# Nanobody edits against a Bacteroidota DUF4468 protein

A phenylalanine in the C-terminal loop was the lone large aromatic ring of the binding site on this DUF4468 domain-containing protein from Bacteroidota. The site also took in the preceding helix and a stretch near the N-terminus. Every structure and binding effect here was computed, and none of these nanobodies was made or assayed.

Target: MKKFFYVVLFSFFVSQLHAQTPTLTKGETISYLDKKIKESIGHNWTNNNGTIGKISSASVIQTEKGIKIEFRIDYQRTISYEFNPKLISSVTEYTNGTSSPVNEIRLSLNGNVCIHYNNGQTNSVSYGNLPYLKADADNFQKISKAFNHLKALLAAEDDPFGQ

Starting nanobody: EVQLVESGGGLVQAGESLRLSCAASGSISSFILMGWYRQPPGKQREGVAAIIGEDKEYYAESVKGRFAISKANAKNTVYLQMNSLRPEDTAVYYCKVSQLFSSYWGQGTQVTVSS

Predicted structure:
């Protein structure tokens, strides 16, 4: 009887610990992305062109155009990407060497629809880039899933009664 | 695969209220949209109300102020509260659910509003 009750209680507690995450709202999805890119703070952002600099702050916020992904580098330089996630065409990654704790996600967009700010210069580009910690093996898939969810939410808002 | 079951339809008098339910079951993942459409006799199916991303509600102009959509997340159920019903609200009402890569429809429930 004690072993039976222990097994039933253990199964119940394990079930509760593995409960599925509820469906995320647009705001919750943006907050999740914000939390994930903040994990990169304190690390050097490195890509194919070398080291951009140390990430001193990071945020993802909702804007009238969609979202803005913003970084402060070395406490001075600002880099940002502002675009409508509806226009994401693909989510891919650049993997760095074994010594870097950070990989990079590239968001490809349909057209030059991203407002890219880099330390005083503003351009229209067809991409957005963000670093992520590679220590969590699932980070690329989790972040990619969040961007695809956000894309689908914004597309549905444009045509709520579409067929 | 997601299965949708509508309920709550029936015959009512003009001015009365009715509440439709749509229960979703099967392989449930994150929903993009849950909503209601209707097909009046001899007309094409039209949108009535939808919830997008659990927090944004949309209504057809003809039902604004009279109909309210809501959701019970724990039951994967969406509701349509229909107040101040009119004969022109007579239709088969269909539930729709959209997920990231797929959409599903219920088989419909008849609502008939007599004068």
């Amino acid at each position: 009887m004690k072993k039976f009750f222990y097994v039933v209680l253990f199964s119940f507690f394990v079930s509760q610990l593995h409960a599925q995450t509820p469906t995320l709202t647009k705001g919750e999805t943006i907050s999740y992305l914000d939390k994930k890119i903040k994990e990169s703070i304190g690390h050097n952002w490195t890509n194919n062109n070398g080291t951009i600099g140390k990430i001193s702050s990071a945020s993802v916020i909702q804007t009238e155009k969609g979202i803005k992904i913003e970084f402060r580098i070395d406490y001075q330089r600002t880099i940002s990407y502002e675009f409508n996630p509806k226009l994401i065409s693909s989510v891919t990654e650049y993997t760095n060497g074994t010594s870097s704790p950070v990989n990079e996600i590239r968001l490809s967009l349909n057209g030059n629809v991203c407002i890219h700010y880099n330390n005083g210069q503003t351009n229209s580009v067809s991409y957005g880039n963000l670093p992520y910690l590679k220590a969590d093996a699932d980070n690329f898939q989790k972040i990619s899933k969040a961007f695809n969810h956000l894309k689908a939410l914004l597309a549905a808002e444009d045509d709520p009664f579409g067929q | 695969e997601v299965q949708l079951v509508e309920s709550g339809g029936g015959l009512v008098q003009a001015g009365e209220s009715l509440r439709l339910s749509c229960a979703a079951s099967g392989s449930i993942s994150s929903f993009i949209l849950m909503g209601w459409y209707r097909q009046p006799p001899g007309k094409q199916r039209e949108g009535v109300a939808a919830i997008i991303g659990e927090d944004k509600e949309y209504y057809a102009e003809s039902v604004k102020g009279r109909f309210a959509i809501s959701k019970a997340n724990a039951k994967n159920t969406v509701y349509l509260q229909m107040n101040s019903l009119r004969p022109e609200d007579t239709a088969v009402y269909y539930c729709k659910v959209s997920q990231l890569f797929s959409s599903y429809w219920g088989q419909g429930t008849q609502v008939t509003v007599s004068s």

Numbering runs sequentially along each chain, not by an antibody scheme. Edits always name binder residues. Each trial was compared with the reference, the best design up to that point.

## Trial 1: I32Q/E54D

The binder's I32, in CDR1, rested on target A152 and L153, and its E54, in CDR2, on target T25. The variant came out far behind in the prediction and had no reliable pose. A polar amide may have suited the nonpolar helix patch poorly, but this trial could not separate the edits.

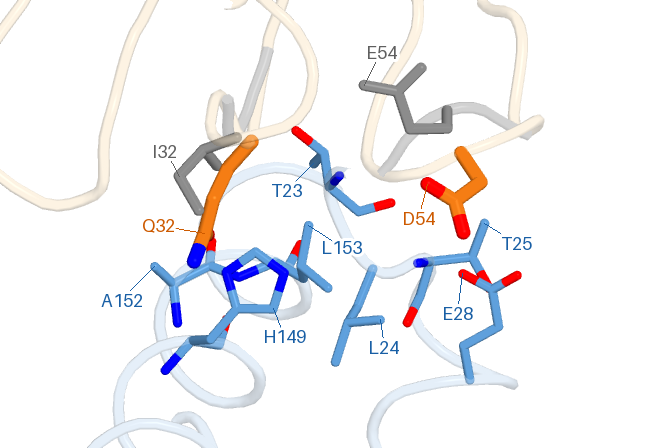
I32Q/E54D laid onto the earlier pose near target T25, A152 and L153, with old side chains gray, new ones orange and target residues blue. The close-ups each come from a single predicted structure, whose polar contacts are dashed; some don't hold up in repeat predictions, and the text doesn't count them.

## Trial 2: L100F

In CDR3, L100 lay against target N148. Phenylalanine was inferior by the score, and the complex could not be modelled confidently. The larger, rigid ring may have fitted poorly against the helix.

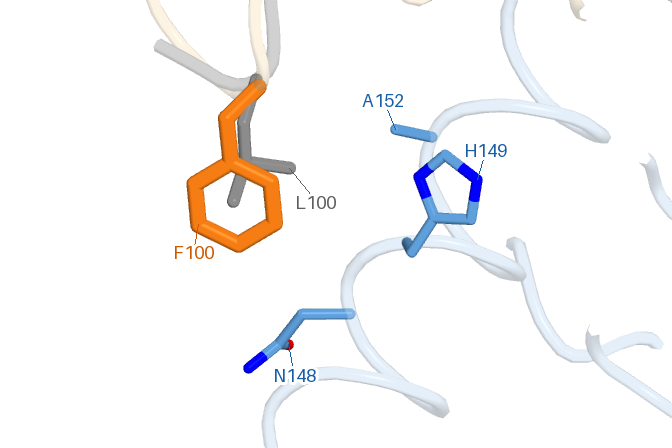
L100F beside target N148, H149 and A152.

## Trial 3: Y58L/Y59Q

In CDR2, Y58 covered target E157 and P160, while Y59 grazed target F161. The calculation strongly disfavored the pair and gave no dependable pose. Losing a flat ring against the proline was a plausible cost, though both tyrosines went together.

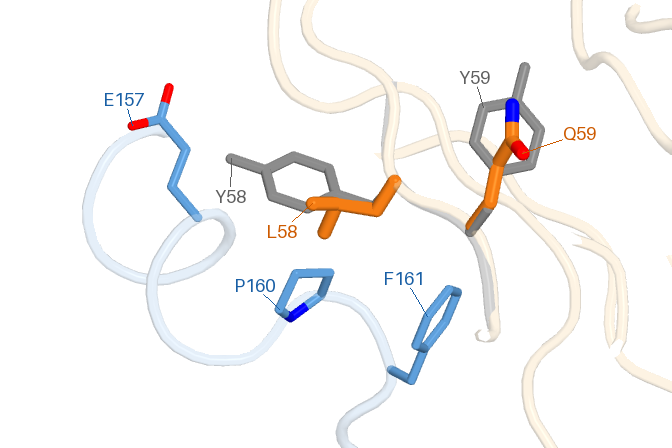
Y58L/Y59Q laid onto the earlier pose near target E157, P160 and F161.

## Trial 4: E54D

E54, which touched target T25, was now shortened on its own. The variant came out ahead in the prediction and became the reference. D54 only brushed target T23, and binder L33 lost target P160, so the contacts did not explain the gain. The result did implicate I32Q in the first trial's decline.

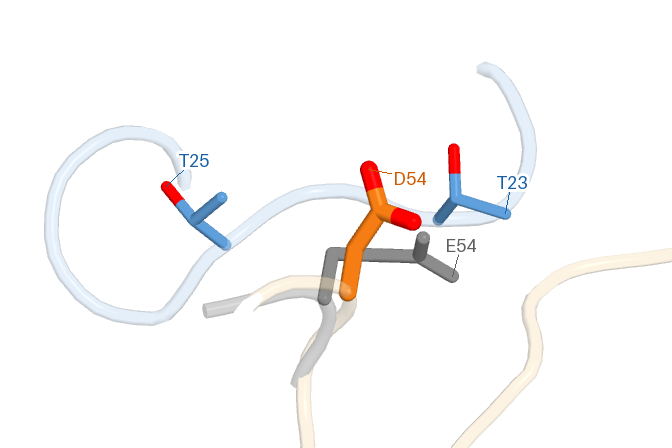
E54D beside target T23 and T25.

## Trial 5: F31L/G53V

F31 in CDR1 leaned on target T23, and G53 in CDR2 skimmed target T25 and L153. The pair was superior by the score, and both edits were carried forward.

L31 kept T23, while V53 reached both T23 and L153, perhaps filling space that glycine had left empty. Binder L33 gained target P160 and Q163, and binder Y37 hydrogen-bonded to the target's F161 backbone, although binder I52 lost P160. Neither edit could be credited alone.

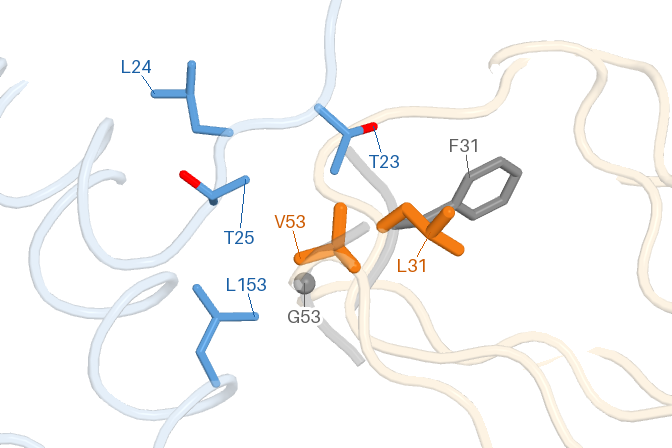
F31L/G53V among target T23, L24, T25 and L153.

## Trial 6: S98K

S98 in CDR3 made only glancing contact with target Q163. The variant was about level by the score, so the reference stayed. K98 found no lasting partner, and binder L33 and K96 both lost Q163, suggesting that contacts with this terminal residue mattered little.

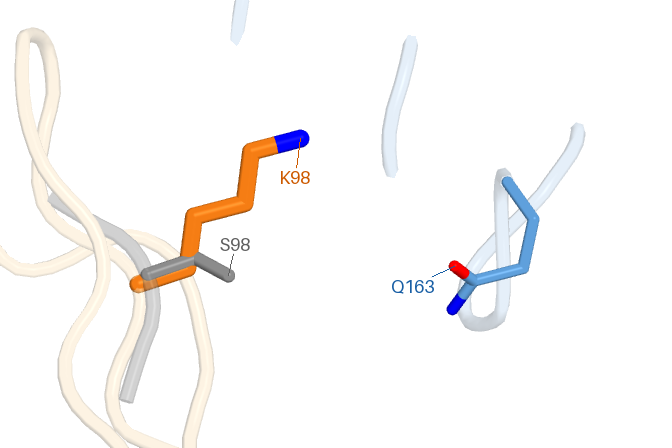
S98K near target Q163.

## Trial 7: G26A/I32P

In CDR1, G26 had no regular target contact, whereas I32 sat against target H149, A152 and L153. The pair was far inferior by the score, with no trustworthy pose. Proline may have sacrificed helix packing, and either edit could have distorted the loop.

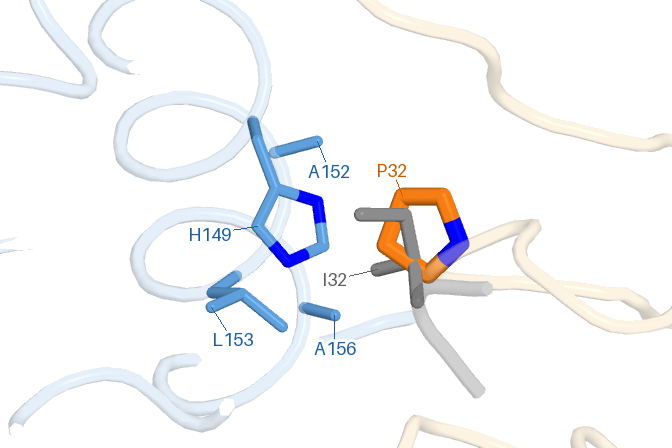
I32P beside target H149, A152, L153 and A156.

## Trial 8: D54K

In the reference, D54 now lay against target T25 and K26 and hydrogen-bonded to the K26 backbone, though it sat near the like-charged target E157. The calculation disfavored lysine.

K54 kept T25 and formed a salt bridge with target E28, but gave up K26, while binder L33 and K96 lost Q163. The short aspartate's backbone hydrogen bond may have been worth more than the new ion pair.

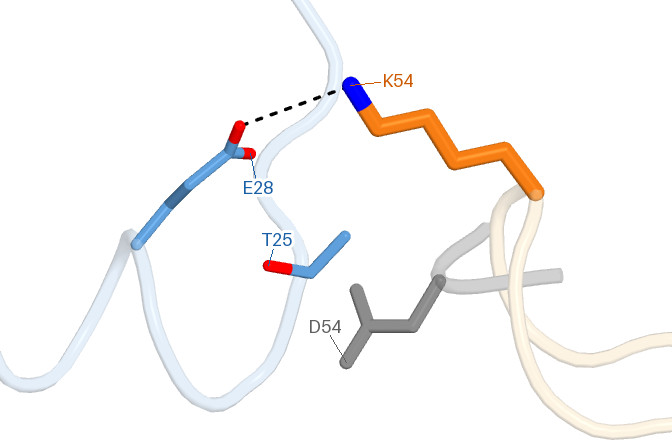
D54K near target T25 and E28, with the old binder laid onto the new pose.

## Trial 9: I52Y/Y58R

In CDR2, I52 contacted target A156 and E157, and Y58 contacted target E157 and P160. This variant fell far behind in the prediction.

Y52 and R58 hydrogen-bonded to the backbones of A156 and E157, respectively, but binder D54 lost its bond to target K26. Added bulk at 52 or the missing ring at 58 may have outweighed the new bonds.

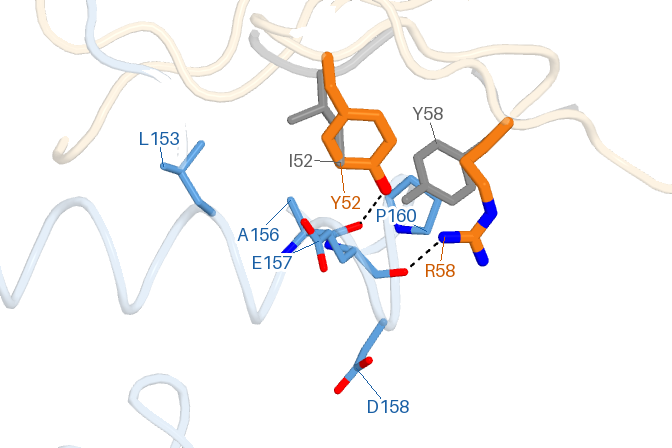
I52Y/Y58R beside target A156, E157 and P160.

## Trial 10: D54G/Y58R

D54 had engaged target T25 and K26, and Y58 target E157 and P160. The calculation heavily disfavored the pair, and the pose was uncertain. Removing side chains from two separate contact patches could have been responsible, but their shares were unknown.

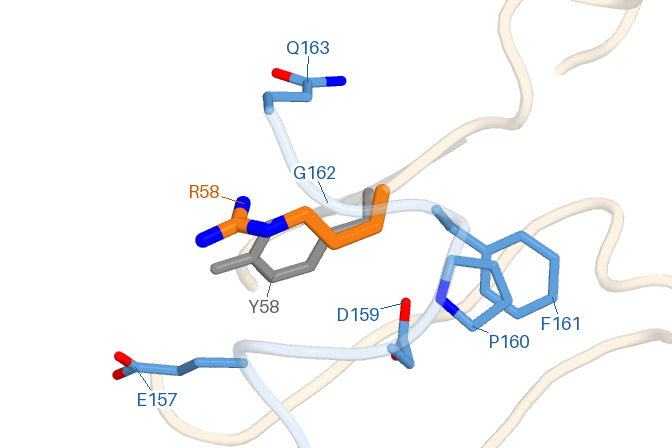
Y58R near target E157, P160 and F161.

## Trial 11: I32Q/D54N

I32 lay along target H149, A152 and L153, while D54 met target T25 and K26. The variant was much inferior by the score and could not be placed reliably. This echoed the earlier I32Q result, so it said little about asparagine at 54.

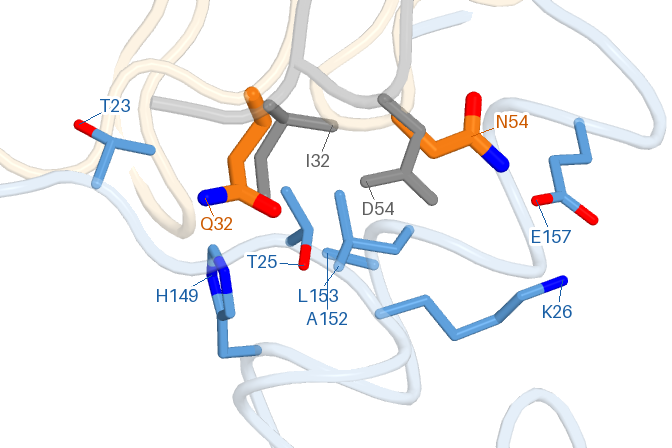
I32Q/D54N laid onto the earlier pose near target T25, K26, A152 and L153.

## Trial 12: V53Y/Y58F

V53 bridged target T23 and L153, and Y58 rested on target E157 and P160. The pair came out far behind in the prediction.

Y53 kept L153, traded T23 for target T25, and hydrogen-bonded to E157. F58 retained only P160, and binder I32 lost target A152. The large ring at 53 may have displaced its neighbors, though it was not tested alone.

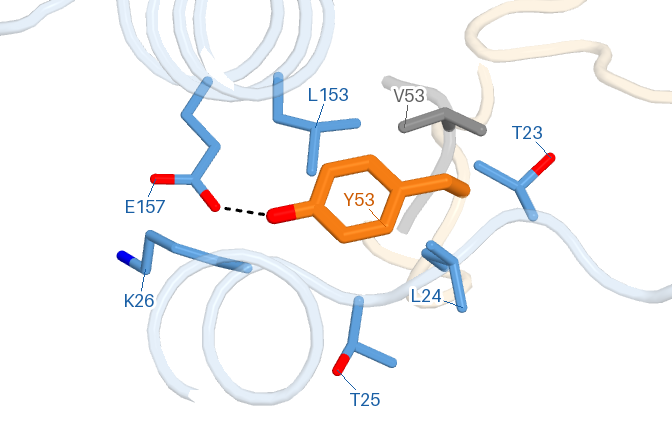
V53Y among target T23, T25, L153 and E157.

## Trial 13: L100E

L100 nestled against target N148 and H149. Glutamate was disfavored by the calculation. E100 retained only H149, binder F101 picked up N148, and binder I52 lost target A156. Together with L100F, this suggested a preference for a moderately sized aliphatic side chain.

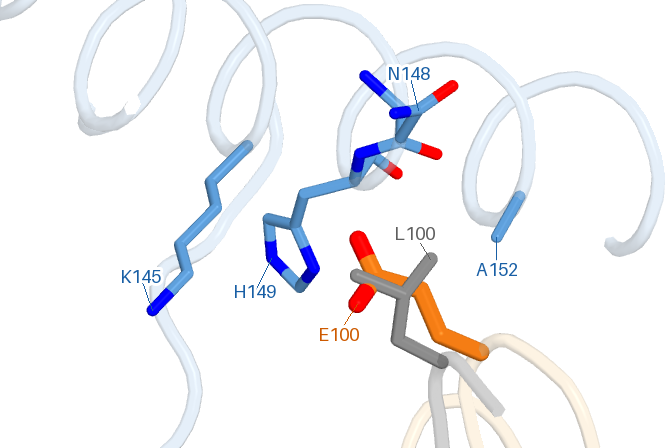
L100E beside target K145, N148, H149 and A152.

## Trial 14: V53L/S98H

V53 touched target T23 and L153, and S98 grazed target Q163. The variant was far inferior by the score.

H98 settled against Q163, which binder L33 lost. L53 lay along target T23, L24 and T25 but left L153. As with tyrosine, the larger residue no longer joined T23 to L153, a possible cause, although S98H may have contributed.

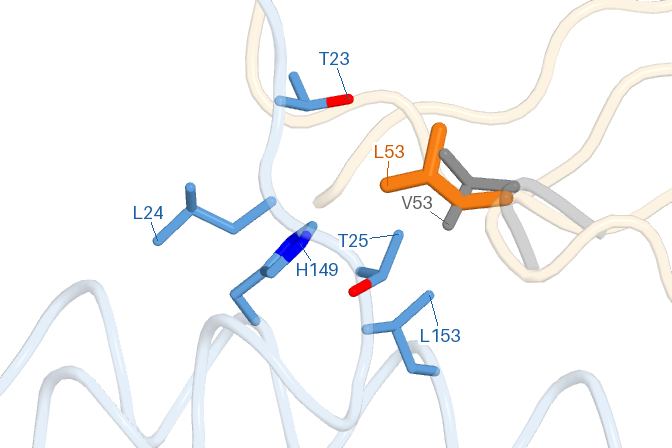
V53L near target T23, L24, T25 and L153.

## Trial 15: I52T/Y58F

I52 lay against target A156 and E157, and Y58 against target E157 and P160. The calculation favored the pair, which became the reference.

F58 kept both partners without a hydroxyl, while T52 had no persistent target contact. The contacts offered no clear reason for the gain, and neither edit was isolated. Phenylalanine was evidently acceptable here, which cast further suspicion on V53Y in trial 12.

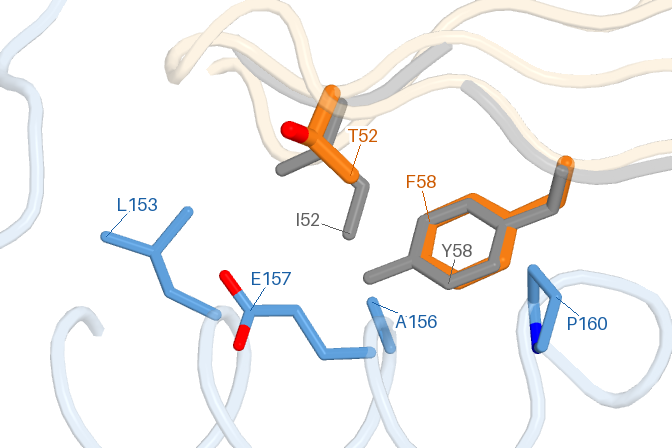
I52T/Y58F beside target L153, A156, E157 and P160.

## Trial 16: L31M/F58H

L31 touched target T23 and hydrogen-bonded to it through the binder's backbone, while F58 covered target E157 and P160. The pair finished far behind in the prediction.

M31 only brushed T23, H58 kept both partners, and binder L100 lost target H149. The looser hold on T23 or the smaller, more polar ring could have been responsible.

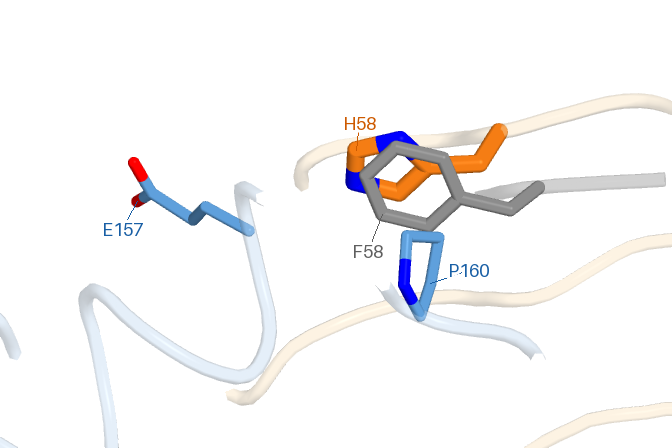
F58H beside target E157 and P160.

## Trial 17: S30G/L33F

In CDR1, S30 skimmed target T23, K145 and H149, and L33 contacted target P160 and Q163. The calculation strongly disfavored the variant.

G30 merely grazed target P22 and T23, and F33 target A156 and P160. Binder A50 lost target F161, and binder L100 lost H149. A bulky ring at 33 or a more flexible backbone at 30 may have unsettled the fit.

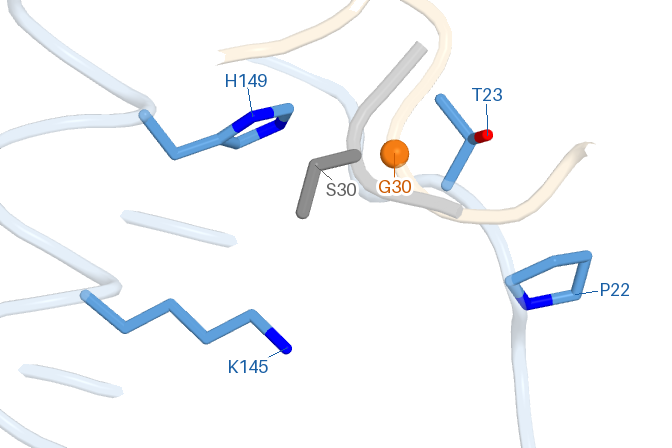
S30G near target P22, T23, K145 and H149.

## The final design

The best design came from trial 15 and carried F31L/I52T/G53V/E54D/Y58F. It was far superior to the start by the score, with a confidently predicted interface.

Final nanobody: EVQLVESGGGLVQAGESLRLSCAASGSISSLILMGWYRQPPGKQREGVAAITVDDKEFYAESVKGRFAISKANAKNTVYLQMNSLRPEDTAVYYCKVSQLFSSYWGQGTQVTVSS

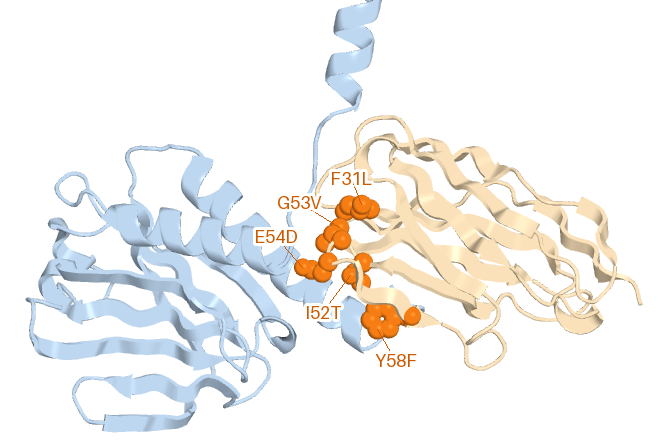
The whole final complex, with the target pale blue, the binder pale orange and the side chains that differ from the start as orange spheres.

## What this target wants from a binder

The predictions favored aliphatic side chains along the target helix, with binder I32 against A152 and L153, and binder L100 against N148 and H149. At the N-terminal stretch, they favored binder L31 on T23, a compact V53 linking T23 to L153, and a short, acidic D54 bonded to the K26 backbone.

Toward the C-terminus, the best models had a six-membered aromatic ring at binder position 58 over E157 and P160, with binder L33 also on P160 and binder K56 forming a salt bridge to E157. The framework residue Y37 and the small A50, neither ever edited, met target F161. Binder position 52 needed no direct contact.

The calculations argued against lysine at 54 and against phenylalanine or glutamate at 100. Less certainly, because the edits came in pairs, they discouraged glutamine or proline at 32, extra bulk at 33, 52 or 53, and leucine, arginine or histidine at 58. Overall, predicted binding favored side chains of fitting size, and new hydrogen bonds or salt bridges did not by themselves improve it.